The target was a plasmid stabilization protein from Pseudomonadota.

Target sequence: MKLSYEFNPIAEIELEQAVEYYESLLPGKGQELLDVAEEAIDFICTHPEASECRRGNIRSKVLLPAHRWHYTIHYRIKGEMILILAFAHQKQQPYYWLSRQ

Starting nanobody, numbered sequentially along the chain: QVQLVESGGGLVQAGGTLKLSCAASGSIDNLYSIAWYRQAPGKQRELVASIFSNGFEYYADSVKGRFTISKDNAENTLYLRMNSLKPEDTAVYYCKASERINGKYYYYWGQGTQVTVSS

Predicted starting complex, target first:
């Protein structure tokens, strides 16, 4: 059974900005990232507990393939819903999103 | 399919005020978010302000306190009121909408309106 999900507004902005960044480098590259992100979210919603639990109830899914995409989705399971807390570039300060709800 | 058309740009002196409009061809009631972006010559397009379906408003630090985003669902129009304009605000301003259908995101962009702030 596939859970529903919602973005924290700042996490959604992070995805948007990443998509725009890659689209500015090469037309179509931003759409490729968006497709990969949507696939990762679908995996999270289908297998919510399969991803690594790094801190408390927060889990992380690295975007694949990892040699092309350097982003991690951080999320928590809130009842029967996924809350996406961050769409984080791997060079960002660790846990900068920790206060998001 | 949402089509977006920006207007209200122009030449203004530093310290001045402009109000940008973005007319949508479809309803904006059900959009996940709608936003203003801008692109200065030689720079990447950057987010200026967003408004989300739950009413959350976001402003880039460079415009906080000076710019106000708003929408009029009855007129299917997004606005950006820009006060205390500075030369560094000179850019093409784009309207962008985000719609989520069955877990898939659809982004719609306008063609932009030029804002030029003279010193």
């Amino acid at each position: 059974m596939k859970l529903s999900y919602e973005f924290n507004p700042i996490a959604e902005i992070e995805l948007e900005q990443a998509v725009e960044y890659y689209e500015s480098l090469l037309p179509g590259k931003g759409q490729e990232l968006l497709d990969v992100a949507e696939e990762a979210i679908d995996f999270i919603c289908t297998h919510p507990e399969a991803s690594e639990c790094r801190r408390g109830n927060i889990r992380s899914k690295v975007l694949l393939p990892a040699h092309r995409w350097h982003y991690t989705i951080h999320y928590r399971i809130k009842g029967e819903m996924i809350l996406i807390l961050a769409f984080a570039h791997q060079k960002q300060q660790p846990y900068y999103w920790l206060s998001r709800q | 399919q949402v089509q977006l058309v920006e207007s209200g740009g122009g030449l203004v002196q530093a310290g001045g005020t402009l109000k940008l409009s973005c007319a949508a061809s479809g309803s904006i009631d059900n959009l996940y978010s709608i936003a203003w972006y801008r692109q200065a010559p030689g720079k990447q397009r950057e987010l200026v302000a967003s408004i989300f379906s739950n009413g959350f408003e976001y402003y880039a630090d460079s415009v906080k306190g000076r710019f106000t985003i708003s929408k009029d669902n009855a007129e299917n129009t997004l606005y950006l009121r820009m006060n205390s304009l500075k030369p560094e605000d000179t850019a093409v301003y784009y309207c962008k909408a985000s719609e989520r259908i069955n877990g898939k995101y659809y982004y719609y962009w306008g063609q932009g309106t030029q804002v030029t702030v003279s010193s």

All structures and outcomes described here were computed, and none was measured in an experiment.

The first candidate applied Ser50→His and Phe56→Leu to the binder's CDR2, yielding a much looser predicted binder than the start. Ser50 had only grazed the target's Ile13, while Phe56 had rested against its Pro9 and Ile10. The variant could not be placed reliably on the target. Crowding by histidine or poorer coverage by leucine may have been responsible, but the swaps were not tested separately.

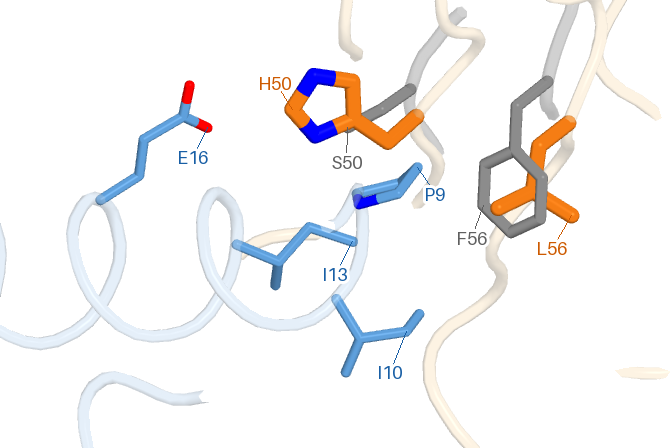
Ser50→His and Phe56→Leu near target Pro9, Ile10, Ile13 and Glu16, with old side chains gray, new ones orange and target residues blue. In every panel, a dashed line is a polar contact in that particular model; the discussion ignores those that don't recur across predictions.

For the Phe52→Gln variant, binding was expected to be far weaker than the running best's, still the starting design. This CDR2 ring had lain across the target's Pro9, Glu12 and Ile13. With glutamine, no dependable binding mode emerged, perhaps because a flexible polar chain covered that partly nonpolar patch poorly in this setting.

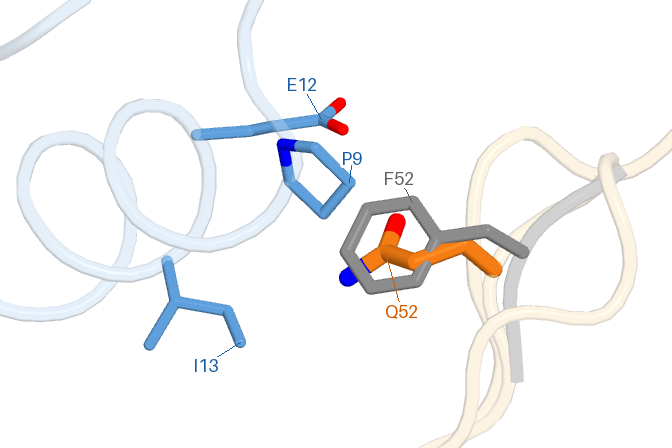
Phe52→Gln beside target Pro9, Glu12 and Ile13.

Versus the running best, the Lys104→Asn variant was probably a much weaker binder. In CDR3, Lys104 had leaned on the target's Glu38 and formed a salt bridge with it. Asparagine is shorter and uncharged, so it could not supply that pairing, and the modelled complex became uncertain.

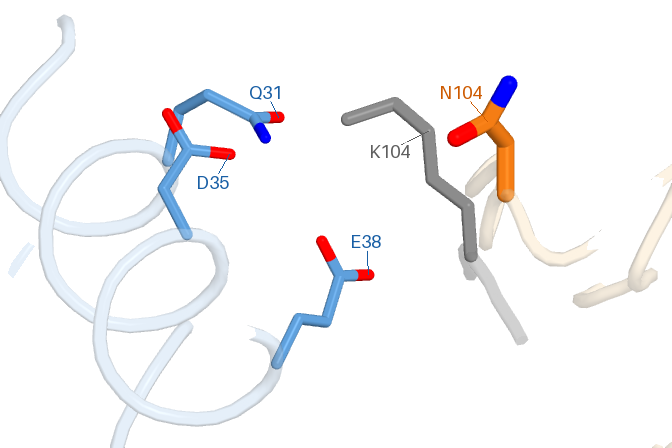
Lys104→Asn laid onto the earlier design's pose, near target Gln31, Asp35 and Glu38.

When it came to Phe52→Gln together with Tyr105→Ile, predicted binding got better. In CDR3, Ile105 kept the tyrosine's packing against target Phe7 and Leu34, along with its backbone hydrogen bond to Glu38. Gln52 only brushed the patch the ring had covered. In the binder's framework, Tyr37 gained contact with target Glu20 and Leu47 left Ile13, while Tyr58 in CDR2 left Ile10.

Since Gln52 alone had fared badly, Ile105 evidently made the difference. A compact aliphatic side chain may have suited that hydrophobic spot better, though the contacts did not show why. Both swaps entered the running best.

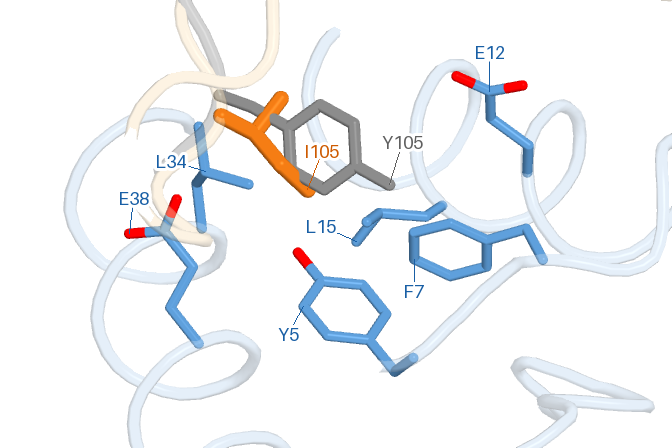
Tyr105→Ile among target Tyr5, Phe7, Glu12, Leu15, Leu34 and Glu38.

As far as predicted binding went, Tyr107→Glu was strongly detrimental. The CDR3 tyrosine had packed against the target's Glu16, Val19 and Leu34, and its replacement left no credible pose. A carboxylate would plausibly be unwelcome beside both nonpolar side chains and another acid.

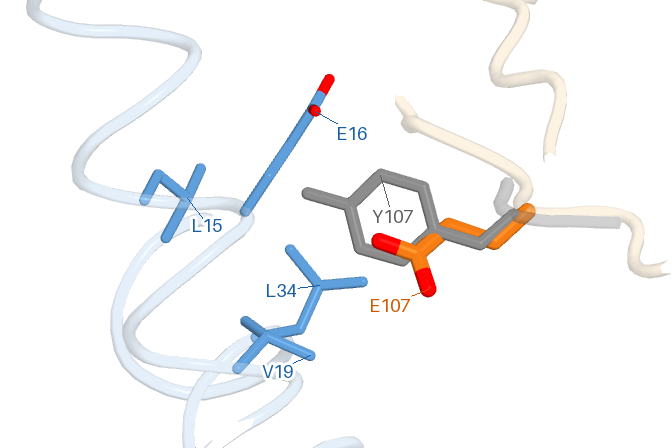
Tyr107→Glu laid onto the earlier design's pose, near target Leu15, Glu16, Val19 and Leu34.

Ser98→Arg, applied to CDR3, yielded a far looser binder in the prediction. The serine had scarcely reached target Glu12 and Glu16, whereas arginine packed on Glu12 and made a salt bridge with it. The binder's Gln52 gained hydrogen bonds to Glu12 and the Pro9 backbone, and Tyr37 met Glu16, but Ser33 lost its hydrogen bond to Glu16. The bulky arginine may have disturbed this polar cluster, although the contacts hardly accounted for so large a drop.

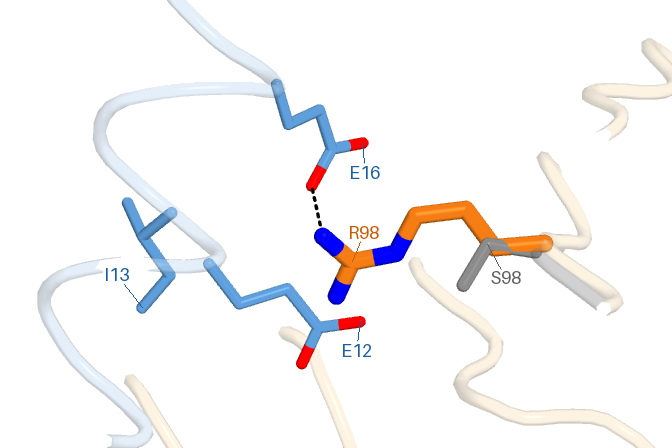
Ser98→Arg beside target Glu12, Ile13 and Glu16.

For the Tyr107→Phe candidate, expected binding was much weaker than the running best's. Only a hydroxyl was removed from the ring that had lain on target Glu16, Val19 and Leu34, yet the binder no longer docked convincingly. That suggested a role for the hydroxyl, but no hydrogen bond from it to the target had been seen.

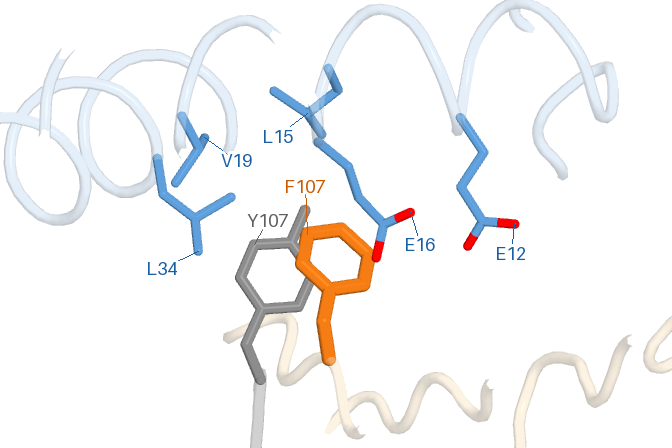
Tyr107→Phe near target Glu12, Leu15, Glu16, Val19 and Leu34.

Against the running best, the Tyr107→Gly variant was probably the weaker binder by a wide margin. Glycine left no side chain to cover target Glu16, Val19 and Leu34, and may also have made the loop floppier. Its placement was again unreliable. With acid, plain ring and glycine all rejected, the position appeared to need tyrosine's particular combination of size and polarity.

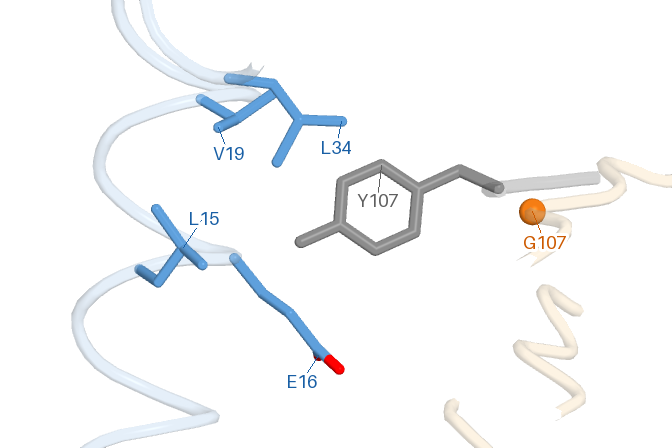
Tyr107→Gly laid onto the earlier design's pose, near target Leu15, Glu16, Val19 and Leu34.

With Tyr32→Met in CDR1, computed binding to the target improved. In the running best, Tyr32 had hydrogen-bonded to target Glu6 and the Phe7 backbone while packing on Phe7 and Glu12. Methionine gave these up and lay against Glu16.

The binder's Gln52 and Ser53 picked up hydrogen bonds to Glu12, with Ser53 using both side chain and backbone, though Lys96 lost its salt bridge to Glu16. The slimmer, flexible side chain may have let CDR2 settle around Glu12. Met32 was carried forward.

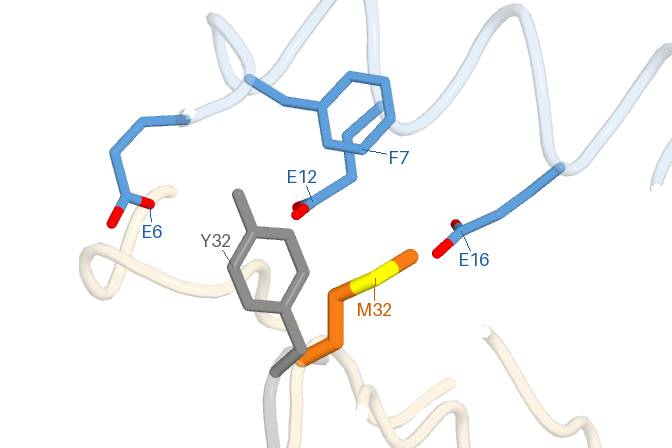
Tyr32→Met near target Glu6, Phe7, Glu12 and Glu16.

For predicted binding, the pairing of Asn54→Ser with Lys104→Arg was detrimental. Position 54 in CDR2 only skimmed target Pro9 with either residue. Arg104 formed salt bridges with Asp35 and Glu38, where the lysine had by then been making only faint contact with Glu38. However, the binder's Ser53 lost its hydrogen bonds to Glu12. That loss may have outweighed the new charge pairing, but neither swap could be blamed individually.

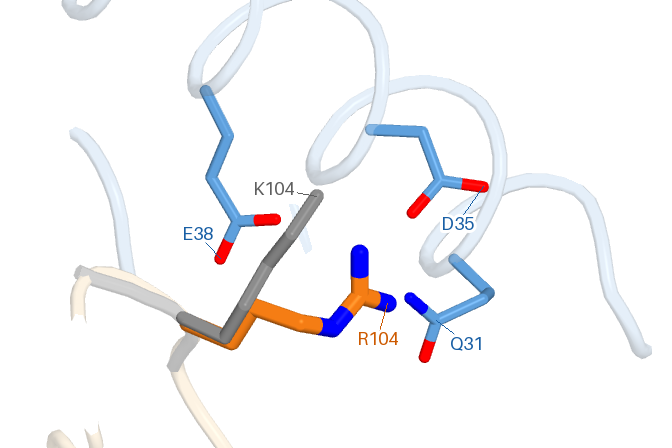
Lys104→Arg facing target Gln31, Asp35 and Glu38.

Phe56→Tyr yielded a binder predicted to be about equivalent to the running best. The phenylalanine had been packing on target Pro9 and Ile13, and tyrosine kept both while also reaching Ile10. The shared aromatic ring seemed to do the useful work, with the hydroxyl merely tolerated. Phe56 stayed.

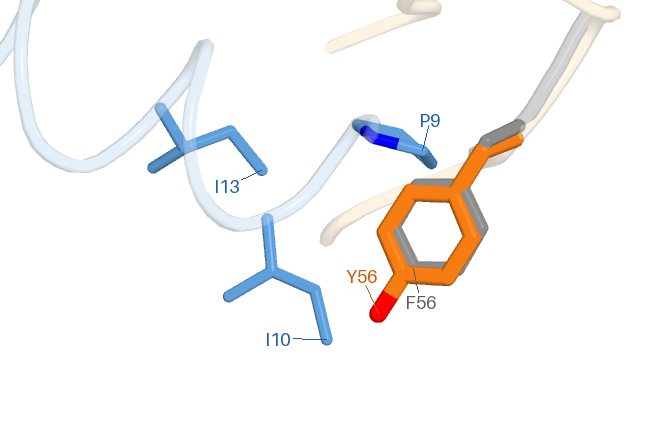
Phe56→Tyr against target Pro9, Ile10 and Ile13.

For the Gln52→His candidate, binding was expected to be stronger than the running best's. Gln52 had come to pack on target Pro9 and Ile13 and to hydrogen-bond with Glu12 and Glu16. Histidine gave up the Glu16 bond, kept the rest and added packing on Glu12. Its ring plausibly combined phenylalanine's flat surface with glutamine's ability to donate a hydrogen bond.

Nearby, the binder's Ser33 bonded to Glu12, Tyr37 traded contact with Glu20 for a hydrogen bond to Glu16, and Leu47 shifted from Gln17 to Ile13. Ser53 lost its backbone bond to Glu12. His52 joined the running best.

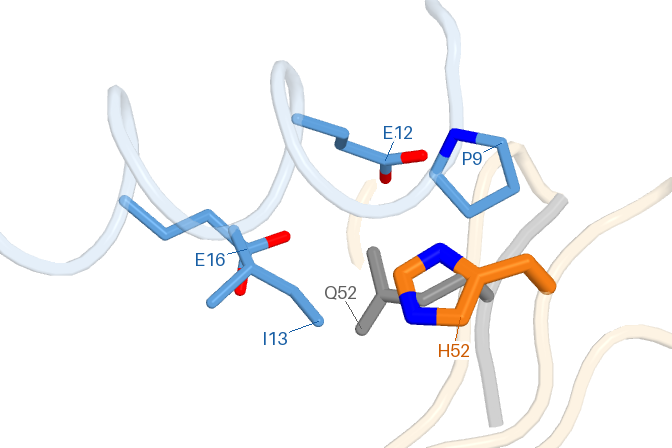
Gln52→His beside target Pro9, Glu12, Ile13 and Glu16.

The variant carrying Lys96→Asn and Gly103→Arg was probably a far weaker binder than the running best. In CDR3, Lys96 had regained its salt bridge to target Glu16, and the Gly103 backbone had hydrogen-bonded to Tyr5. No trustworthy complex was found after the swaps. Removing the charge or forcing a large side chain into a glycine position could each have done the damage.

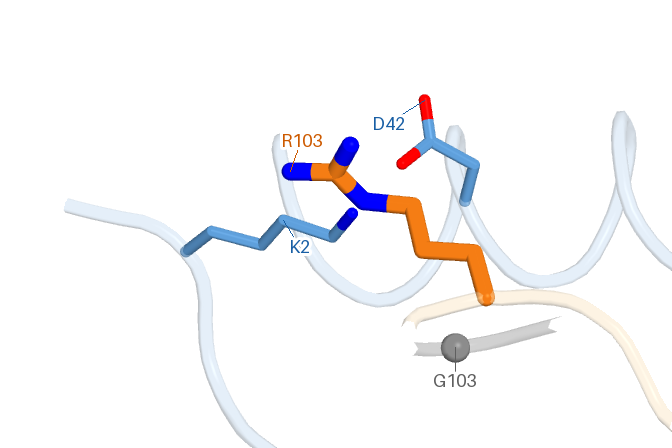
Gly103→Arg laid onto the earlier design's pose, with target Lys2 and Asp42.

When it came to Ser33→Lys plus Tyr58→Phe, modelled binding got much worse. In CDR1, Ser33 had hydrogen-bonded to target Glu12 and Glu16. Lysine formed salt bridges with both and packed on Glu12, while Phe58 retained the tyrosine's contact with Ile13.

However, the binder's His52 stopped packing on Glu12 and Ile13. Around target Glu20, Arg45 lost its packing as Tyr37 and Lys96 gained contacts. As with Arg98, a long cation may have crowded the cluster at Glu12, although the accompanying swap left the cause open.

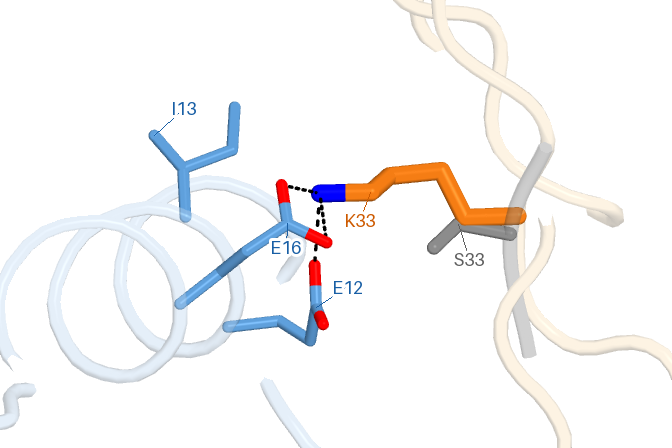
Ser33→Lys near target Glu12, Ile13 and Glu16.

In terms of predicted binding, Phe56→Asp was detrimental. The ring had covered target Pro9 and Ile10, but aspartate reached only Pro9. A short, charged side chain was presumably a poor partner for this nonpolar surface, in keeping with tyrosine having been tolerated there.

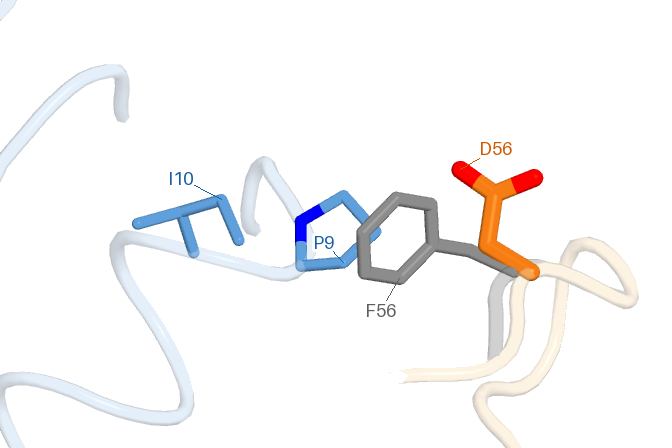
Phe56→Asp beside target Pro9 and Ile10.

Met32→Tyr and Tyr107→Phe, applied together, yielded a much looser predicted binder. Met32 had by then settled against target Phe7 and Glu12. Tyrosine kept that packing and added a hydrogen bond to the Phe7 backbone, and Phe107 still covered Glu16, Val19 and Leu34. The binder's Gln44 gained contact with Tyr21, while Ser98 lost a hydrogen bond to Glu16. These modest changes did little to explain the drop, but it agreed with the earlier separate preferences for Met32 and Tyr107.

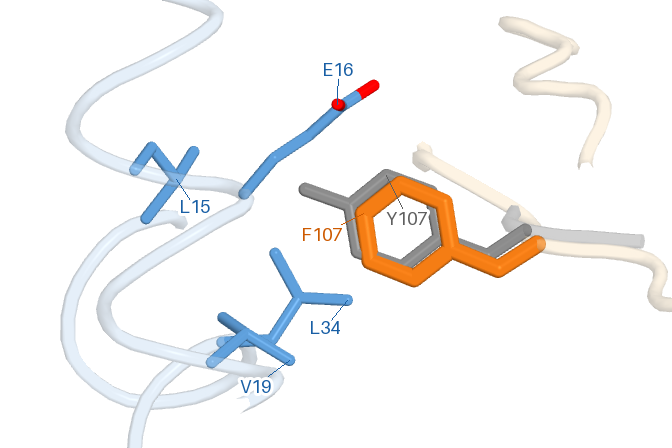
Tyr107→Phe near target Leu15, Glu16, Val19 and Leu34.

The best design overall was the Gln52→His candidate, which differed from the start by Tyr32→Met, Phe52→His and Tyr105→Ile. It had a confidently modelled interface and was predicted to bind far better than the start.

Final sequence: QVQLVESGGGLVQAGGTLKLSCAASGSIDNLMSIAWYRQAPGKQRELVASIHSNGFEYYADSVKGRFTISKDNAENTLYLRMNSLKPEDTAVYYCKASERINGKIYYYWGQGTQVTVSS

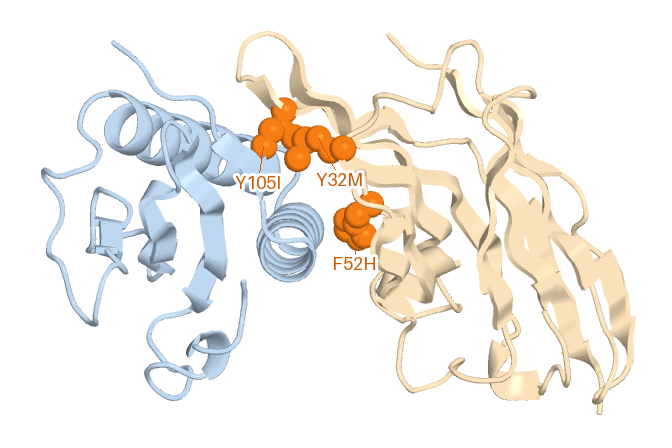
The whole final complex, with the target pale blue, the binder pale orange and side chains that differ from the start as orange spheres.

Overall, the predictions favored a binder that covered the target's nonpolar patches and met its acids with suitably sized polar groups. At target Pro9, Ile10 and Ile13, that meant His52, which also bonded to Glu12, and an aromatic ring at binder position 56, supported by Leu47 and Tyr58. Around target Phe7, Val19 and Leu34, they favored Met32, Ile105 and specifically tyrosine at 107.

Target Glu12 and Glu16 were best served by hydrogen bonds from the binder's small Ser33 and Ser98, with Tyr37 and Lys96 also engaging Glu16. Lys104, facing Asp35 and Glu38, appeared worth keeping. The binder's Arg45 and Arg100 paired with Glu20 and Glu6 but were never varied, and the Gly103 backbone held Tyr5.

The predictions disfavored acids at binder positions 56 and 107, any tested replacement of Tyr107, and loss of the charge at 104. They also argued against long cations near target Glu12, since candidates that added salt bridges there were expected to bind far worse.